Fitting a minibinder to a Streptomyces transferase

The site on this Streptomyces transferase posed a problem of mixed chemistry: greasy side chains lay among charged ones and exposed backbone groups. A binder had to cover the nonpolar surface while leaving the polar groups with partners or access to water. Every structure here was generated by a model, and every effect on binding was predicted from those structures, not measured.

The target sequence, possibly a single domain of the enzyme, was: MKRSRSVAIRLLTKWRGLQREALTLLSEDQRIHPSAYIHPTAIIGDDVIIGPDVKVHEFTTVRKGSVLCAGAQVGFNCEVTAAFMGEDAVQGHRIGVNRTIIGTRAHLSAKVTVAAINMTTDMRKPDREVIIRTGLGLYRCGTPQFGAVIGDETQTGNNISIGPGVAIGRRCQITSGVAIAIRAIPKDCTVTAPHATEATVRRRRRPFPPNQTIN

The starting minibinder, 64 residues long, was: MSEELKEYEKAIRELIKKGKYQEALLLAFTMLKDGEFNEFFNEKILEKAERLFEEYLKEVRKRK

A model of the two together, with the target as the first chain:
């Protein structure tokens, strides 16, 4: 069969209907596994599926059909919207992901933000399909809003901006301060940015003394 | 990869037979994730995952 260069991302765009039907058939203990820890301040949507041994910590929201597989962890003050987290995947702290697939054992450390709307279009009315460019071809997401695919066992440092339309391969290491937009990164890569994160320290100028009547 | 797909299918069917429906569902989502990414959106994996999802729904409906 001849392969099309366009593929819809089924977890995030087409399978919501199937998931919604599955949700009407699952008991509450099958929707949110009883072994999961969910802090009382977390907000869990009624269409979310949470597997065994998952931990969801303070002030985190998990919404819009998100799926958290066994052992996944979402730390303090995260947003998980329309996203899939593979087994033992980790979102550390103050992370926001939207319309994103996070692979098995992937680890997002802290302050990672995944954008889902291409800022070069009218963001009030996004109508241009997100396209992921890879070395194997163009993959159409079938939607004007798509964040990223983050491969299994990929790990990140802090303060990272991703998307829209990013595919990151398996076992990548993304150093702190990196911004990645609209591209694919092959498996087994280290992604770095210039050392813009090192501080330059300089003594402040002293203000003028208010006056001198003494002294 | 086709041997991995057969292992997924076998495991999902066994979980359904044991009434472990959330586990079967999560494994089907994992299979779909592998089709979306590991094969660069492999249509054959996606079609198999969708068929297994439909079988899952039929089996759960029988228990209602």
């Amino acid at each position: 069969m001849k392969r099309s260069r366009s593929v819809a991302i089924r977890l995030l765009t087409k399978w919501r209907g199937l998931q919604r039907e599955a949700l009407t058939l699952l008991s509450e203990d099958q929707r949110i596994h009883p072994s999961a820890y969910i802090h009382p301040t977390a907000i869990i949507g009624d269409d979310v599926i949470i597997g065994p041994d998952v931990k969801v910590h303070e002030f985190t929201t998990v919404r819009k059909g998100s799926v958290l597989c066994a052992g996944a962890q979402v730390g303090f003050n995260c947003e998980v919207t329309a996203a899939f987290m593979g087994e033992d995947a980790v979102q550390g702290h103050r992370i926001g992901v939207n319309r994103t697939i996070i692979g098995t054992r992937a680890h997002l450390s802290a302050k990672v933000t995944v954008a889902a709307i291409n800022m070069t279009t009218d963001m009030r009315k996004p109508d241009r399909e997100v396209i992921i460019r890879t070395g194997l071809g163009l993959y159409r997401c079938g939607t004007p809003q798509f964040g990223a695919v983050i491969g299994d066992e990929t790990q990140t440092g802090n303060n990272i901006s991703i998307g829209p339309g990013v595919a990151i391969g398996r076992r990548c290491q993304i150093t702190s301060g990196v911004a990645i937009a609209i591209r694919a990164i092959p498996k087994d890569c280290t992604v770095t940015a210039p050392h813009a994160t090192e501080a330059t320290v300089r003594r402040r100028r002293r203000p003028f003394p208010p006056n001198q009547t003494i002294n | 990869m086709s041997e991995e797909l057969k292992e997924y299918e076998k495991a999902i069917r066994e979980l359904i037979k044991k009434g472990k429906y959330q586990e079967a569902l999560l494994l089907a989502f994992t299979m779909l994730k592998d089709g979306e990414f590991n094969e660069f959106f492999n249509e054959k994996i996606l079609e198999k995952a969708e068929r297994l999802f439909e079988e899952y729904l039929k089996e759960v409906r029988k228990r209602k």

The binder met the target with its second and third helices and the loop between them. Each candidate was compared with the parent, meaning the best design up to that point.

The first candidate changed I to E at position 45, in the third helix. Predicted affinity increased greatly, and this became the parent. Neither side chain had a steady target contact, so the effect was probably indirect, perhaps because glutamate suited an exposed position. Elsewhere, binder F29 traded target V67 for W15, and binder E36 gained a hydrogen bond to the backbone of target I9.

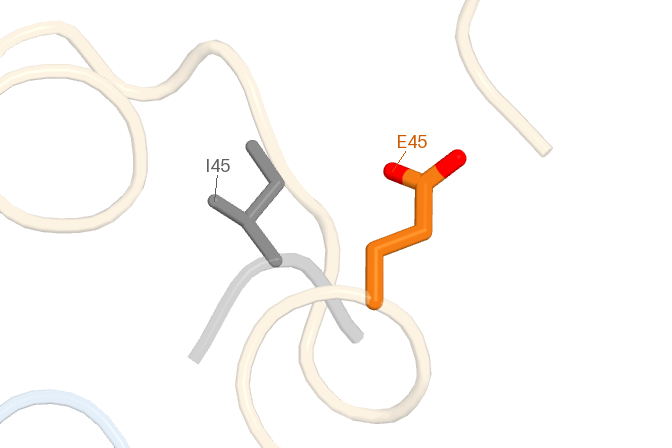
I to E at position 45, with the old binder laid onto the new pose, the old side chain gray and the new one orange; target residues, blue in close-ups, were too distant to draw. These views use one predicted model apiece and draw its polar contacts as dashes; the text goes by what most predictions agree on, which may be fewer bonds.

Next came F to Y at position 53 with K to M at position 64, and predicted affinity decreased sharply. The third-helix ring still lay against target L18, and the terminal residue against target L25. However, the pose shifted, and the second helix lost contacts with target A22, C69 and T104. A hydroxyl beside leucine may have been unwelcome, but neither replacement was tested alone.

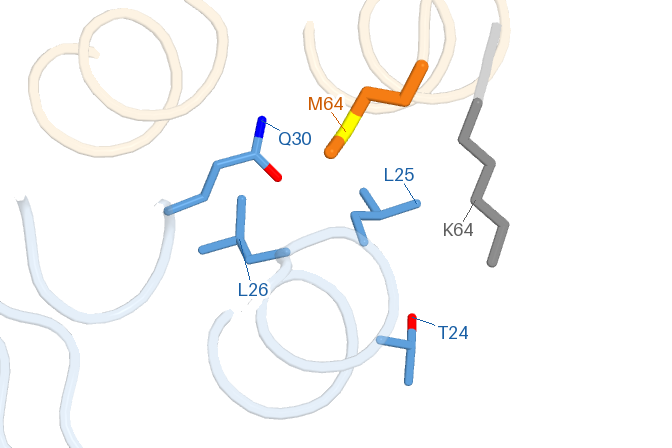
K to M at position 64, with target T24, L25, L26 and Q30.

Replacing L with Y at position 32 and E with L at position 39 brought a large decrease in predicted affinity. In the second helix, leucine had touched target L11, whereas tyrosine reached K14 and L18. The new loop leucine kept target L136 and added R10 and Y139. These additions apparently could not offset losses elsewhere, including binder F29's contact with target W15.

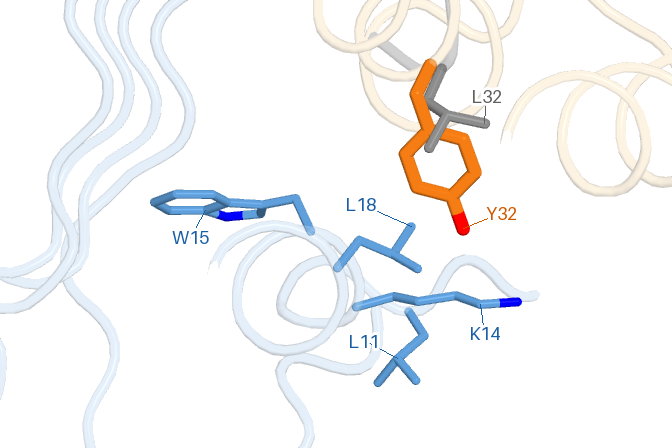
L to Y at position 32, with target L11, K14, W15 and L18.

With R to E at position 61 and K to G at position 64, predicted affinity decreased. Both original residues had rested on target L25; glutamate still did, but glycine did not. Lost packing at the binder's end, or an acid placed near target E21, could have contributed.

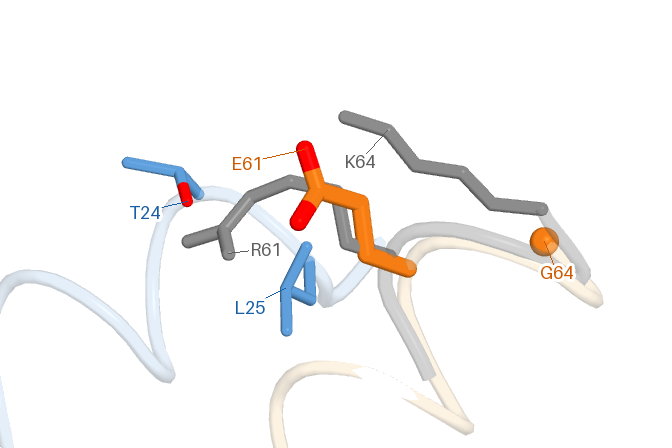
R to E at position 61 and K to G at position 64, with target T24 and L25.

Another candidate paired E to I at position 23 with F to L at position 53. Its predicted affinity decreased steeply. The glutamate had only grazed target H33, while the phenylalanine had covered target L18. The candidate could not be placed reliably, so no new contacts could explain the result.

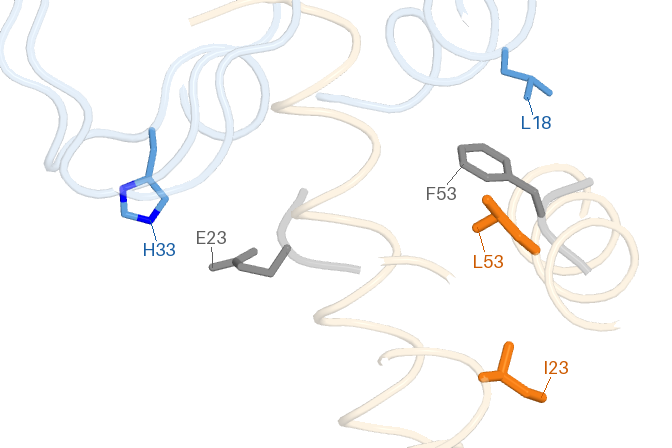
F to L at position 53 and E to I at position 23, laid onto the parent's pose, with target L18 and H33.

A single replacement, E to Y at position 36, left predicted affinity about the same, and the parent stayed. Near the end of the second helix, glutamate had hydrogen-bonded to the backbone of target I9 and L11. Tyrosine instead leaned on target V7 and L11, apparently a roughly even trade of polar bonds for packing.

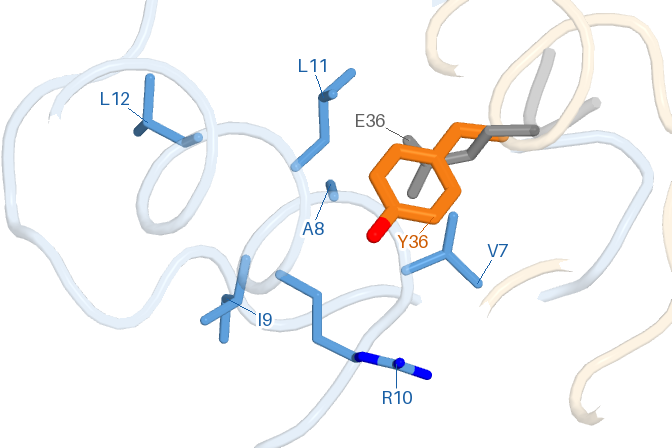
E to Y at position 36, with target V7 through L12.

Changing K to Q at position 33 and E to R at position 50 greatly decreased predicted affinity. The lysine's salt bridge to target D152 became a neutral side chain's hydrogen bond. In the third helix, glutamate had paired with target R10 and K14, whereas arginine put positive charge beside R10. Disrupted charge pairing was the likely cause, though each replacement's share was unknown.

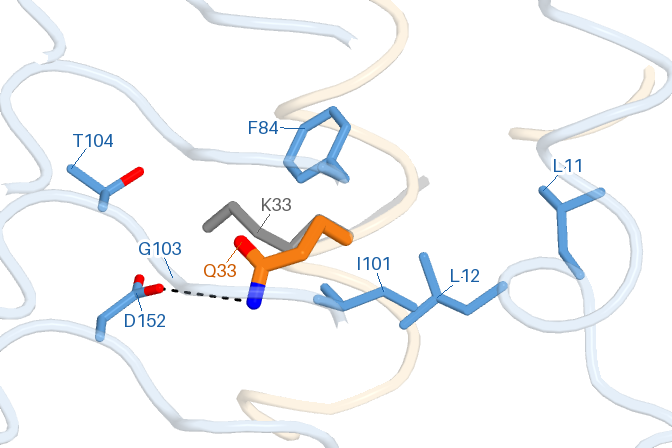
K to Q at position 33, with target L12, F84, I101, T104 and D152.

Then came E to K at position 4 with E to M at position 36. Predicted affinity increased, and both were carried forward. Position 4, in the first helix, had no steady target contact either way. Methionine gave up glutamate's backbone hydrogen bonds and settled among target A8, L11, L12, W15 and I101. Its flexible chain plausibly fitted this greasy patch better than glutamate or tyrosine had, although its effect was not isolated.

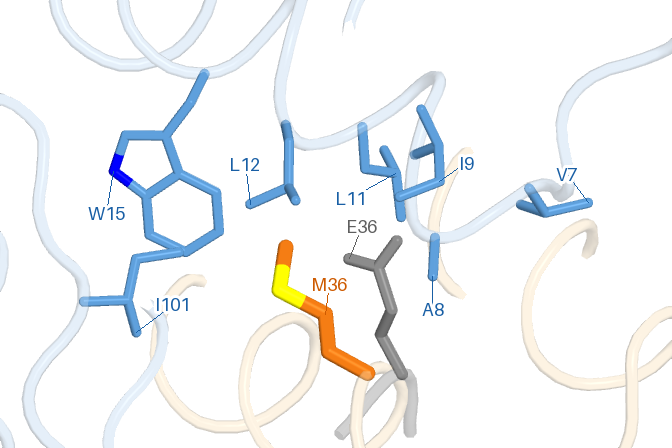
E to M at position 36, with target A8, L11, L12, W15 and I101.

For Q to N at position 22 with F to A at position 40, predicted affinity increased, giving a new parent. The shorter amide kept hydrogen bonds to the backbone of target Q30 and I50 but lost the one to R31. Nearby, binder E23 gained target H33 and P52, and binder L26 reached target I49. In the loop, alanine gave up phenylalanine's contact with target R170. The second helix may have seated more snugly, through either replacement.

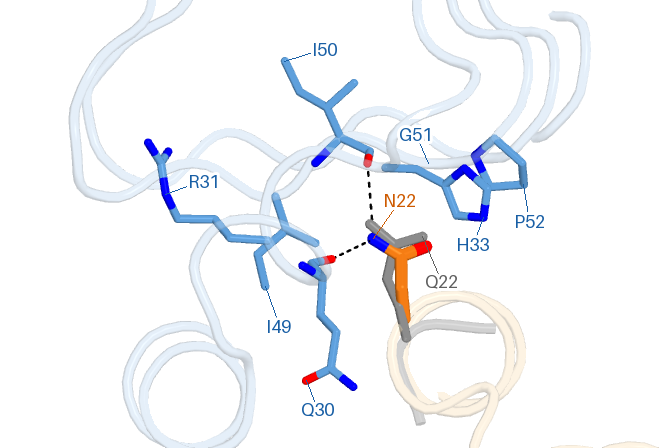
Q to N at position 22, with target Q30, R31, H33, I49 and I50.

The next pair, L to M at position 46 and L to Y at position 57, decreased predicted affinity. Both sat in the third helix. Methionine kept target V7 and L11 but lost A8. Tyrosine retained leucine's contacts and added a hydrogen bond to the backbone of target L18, while binder R61 lost its salt bridge to target E21. The added bond was evidently not enough, though the source of the penalty was unclear.

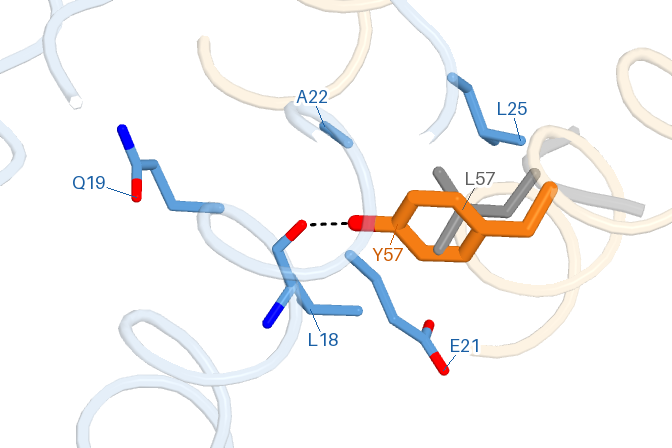
L to Y at position 57, with target L18, E21, A22 and L25.

Predicted affinity was essentially unchanged by R to K at position 61, which was not kept. Lysine still touched target L25 but lacked the salt bridge to E21, suggesting that this bridge mattered little.

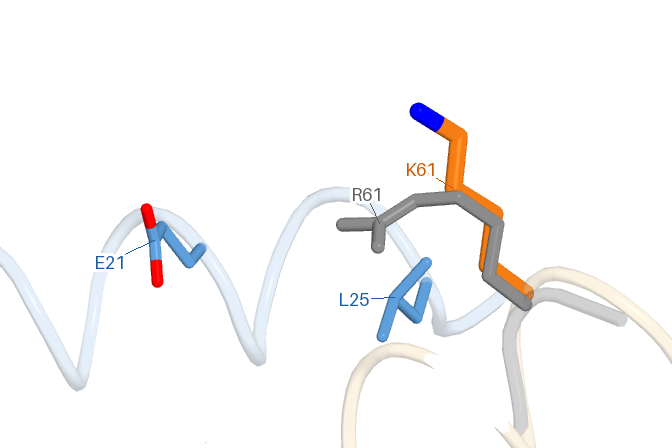
R to K at position 61, with target E21 and L25.

Combining N to K at position 38 with L to M at position 46 produced a decrease in predicted affinity. The loop asparagine had hydrogen-bonded to target D152 and touched R170; lysine lay against target L136 instead. Methionine kept only V7 of leucine's target partners. Either loss could have mattered.

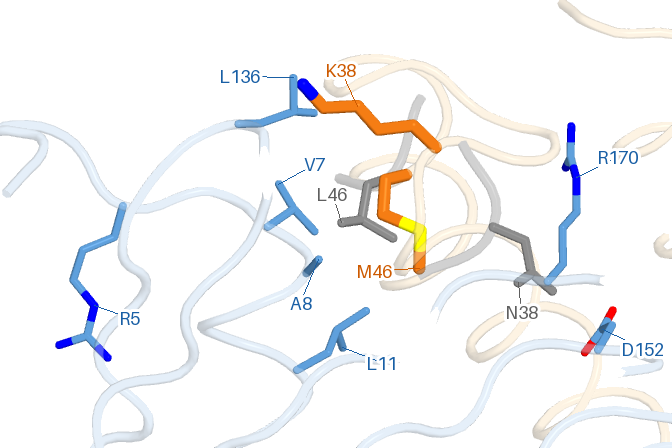
L to M at position 46 and N to K at position 38, with target V7, A8, L11, L136, D152 and R170.

After F to V at position 37, predicted affinity held about level, and the parent was retained. Valine kept target V149 and exchanged I101 for G151, so a smaller nonpolar group seemed sufficient against these strands.

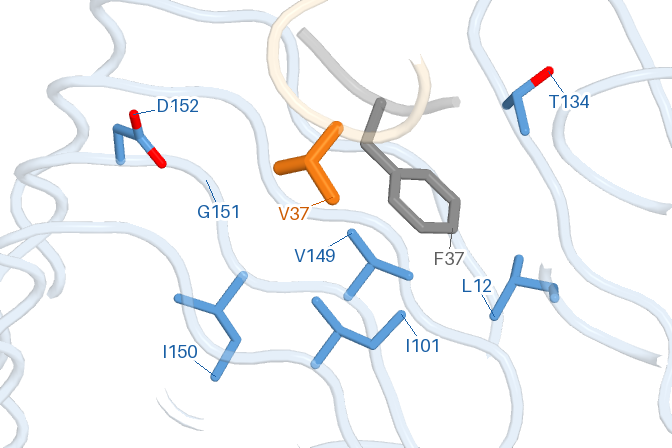
F to V at position 37, with target I101, V149 and G151.

Pairing L to M at position 46 with K to A at position 64 made no clear difference to predicted affinity, and neither was adopted. Methionine again touched only target V7. Alanine lost lysine's hydrogen bonds to target L25 and Q30 and merely brushed L25. This tolerance hinted that the earlier decreases involving positions 46 and 64 owed more to the accompanying replacements.

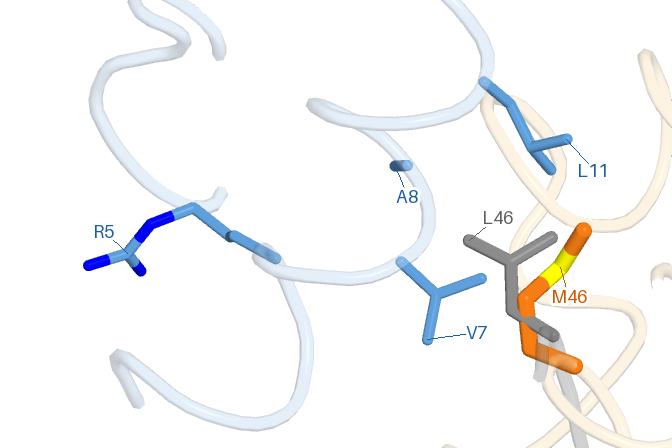
L to M at position 46, with target R5, V7, A8 and L11.

A charge reversal in the first helix, E to R at position 7, left predicted affinity much as it was, so the parent stood. Neither residue steadily touched the target, and new bonds from elsewhere in the binder to target R5 brought no evident benefit.

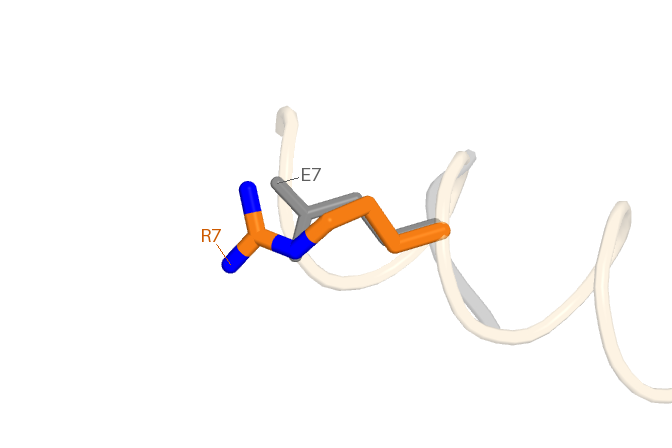
E to R at position 7, with no target residue near enough to draw.

Changing L to D at position 26, in the second helix, decreased predicted affinity severely. Leucine had nestled against target I49 and C69. Aspartate lost I49 and, despite a hydrogen bond to the backbone of target A70, sat close to the acidic E87. Lost nonpolar contact and charge repulsion probably acted together.

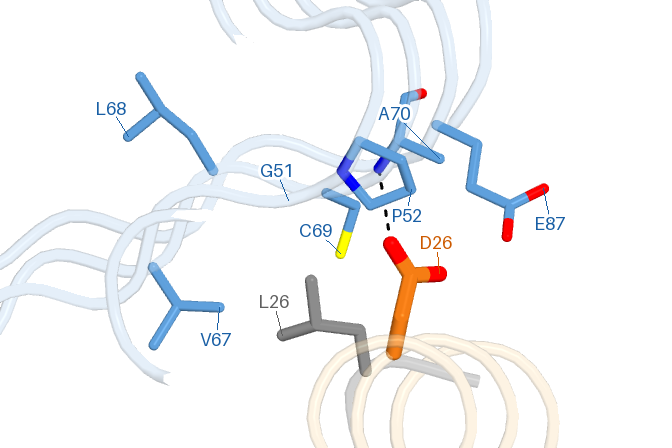
L to D at position 26, with target C69, A70 and E87.

The best design overall therefore carried E to K at position 4, Q to N at 22, E to M at 36, F to A at 40 and I to E at 45. Its interface was modelled with confidence, and its predicted affinity had increased greatly over the start.

Its sequence was: MSEKLKEYEKAIRELIKKGKYNEALLLAFTMLKDGMFNEAFNEKELEKAERLFEEYLKEVRKRK

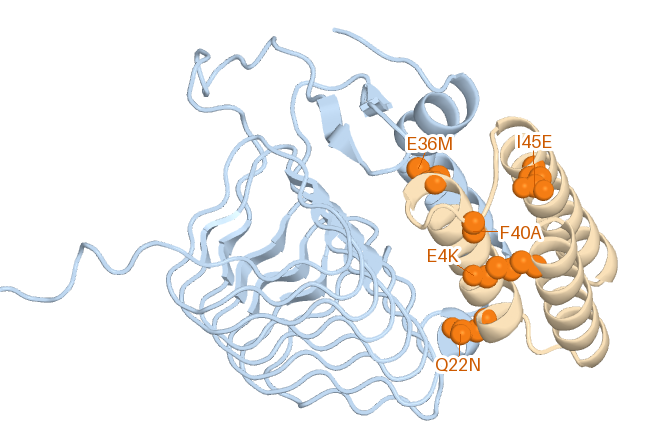
The final complex, with the target pale blue, the binder pale orange and side chains differing from the start as orange spheres.

Taken together, the predictions favored a nonpolar face on the binder's second helix: L26 against target I49 and C69, aromatic F29 by target W15 and F84, and flexible M36 among target L11, L12 and W15. Binder L32, F53 and L57 extended that surface, although they were only ever replaced alongside other residues.

Around this face, they favored matched polar groups: a short amide at binder position 22 for the target backbone, binder K33 and N38 for target D152, and binder E50 for target R10 and K14. Glutamate was strongly preferred to isoleucine at position 45, while positions 37, 46, 61 and 64 tolerated some change. The clearest thing to avoid was an acid at position 26. On the weaker evidence of paired replacements, the predictions also argued against breaking the charge pairs at 33 and 50, or introducing tyrosine at 32, 53 or 57.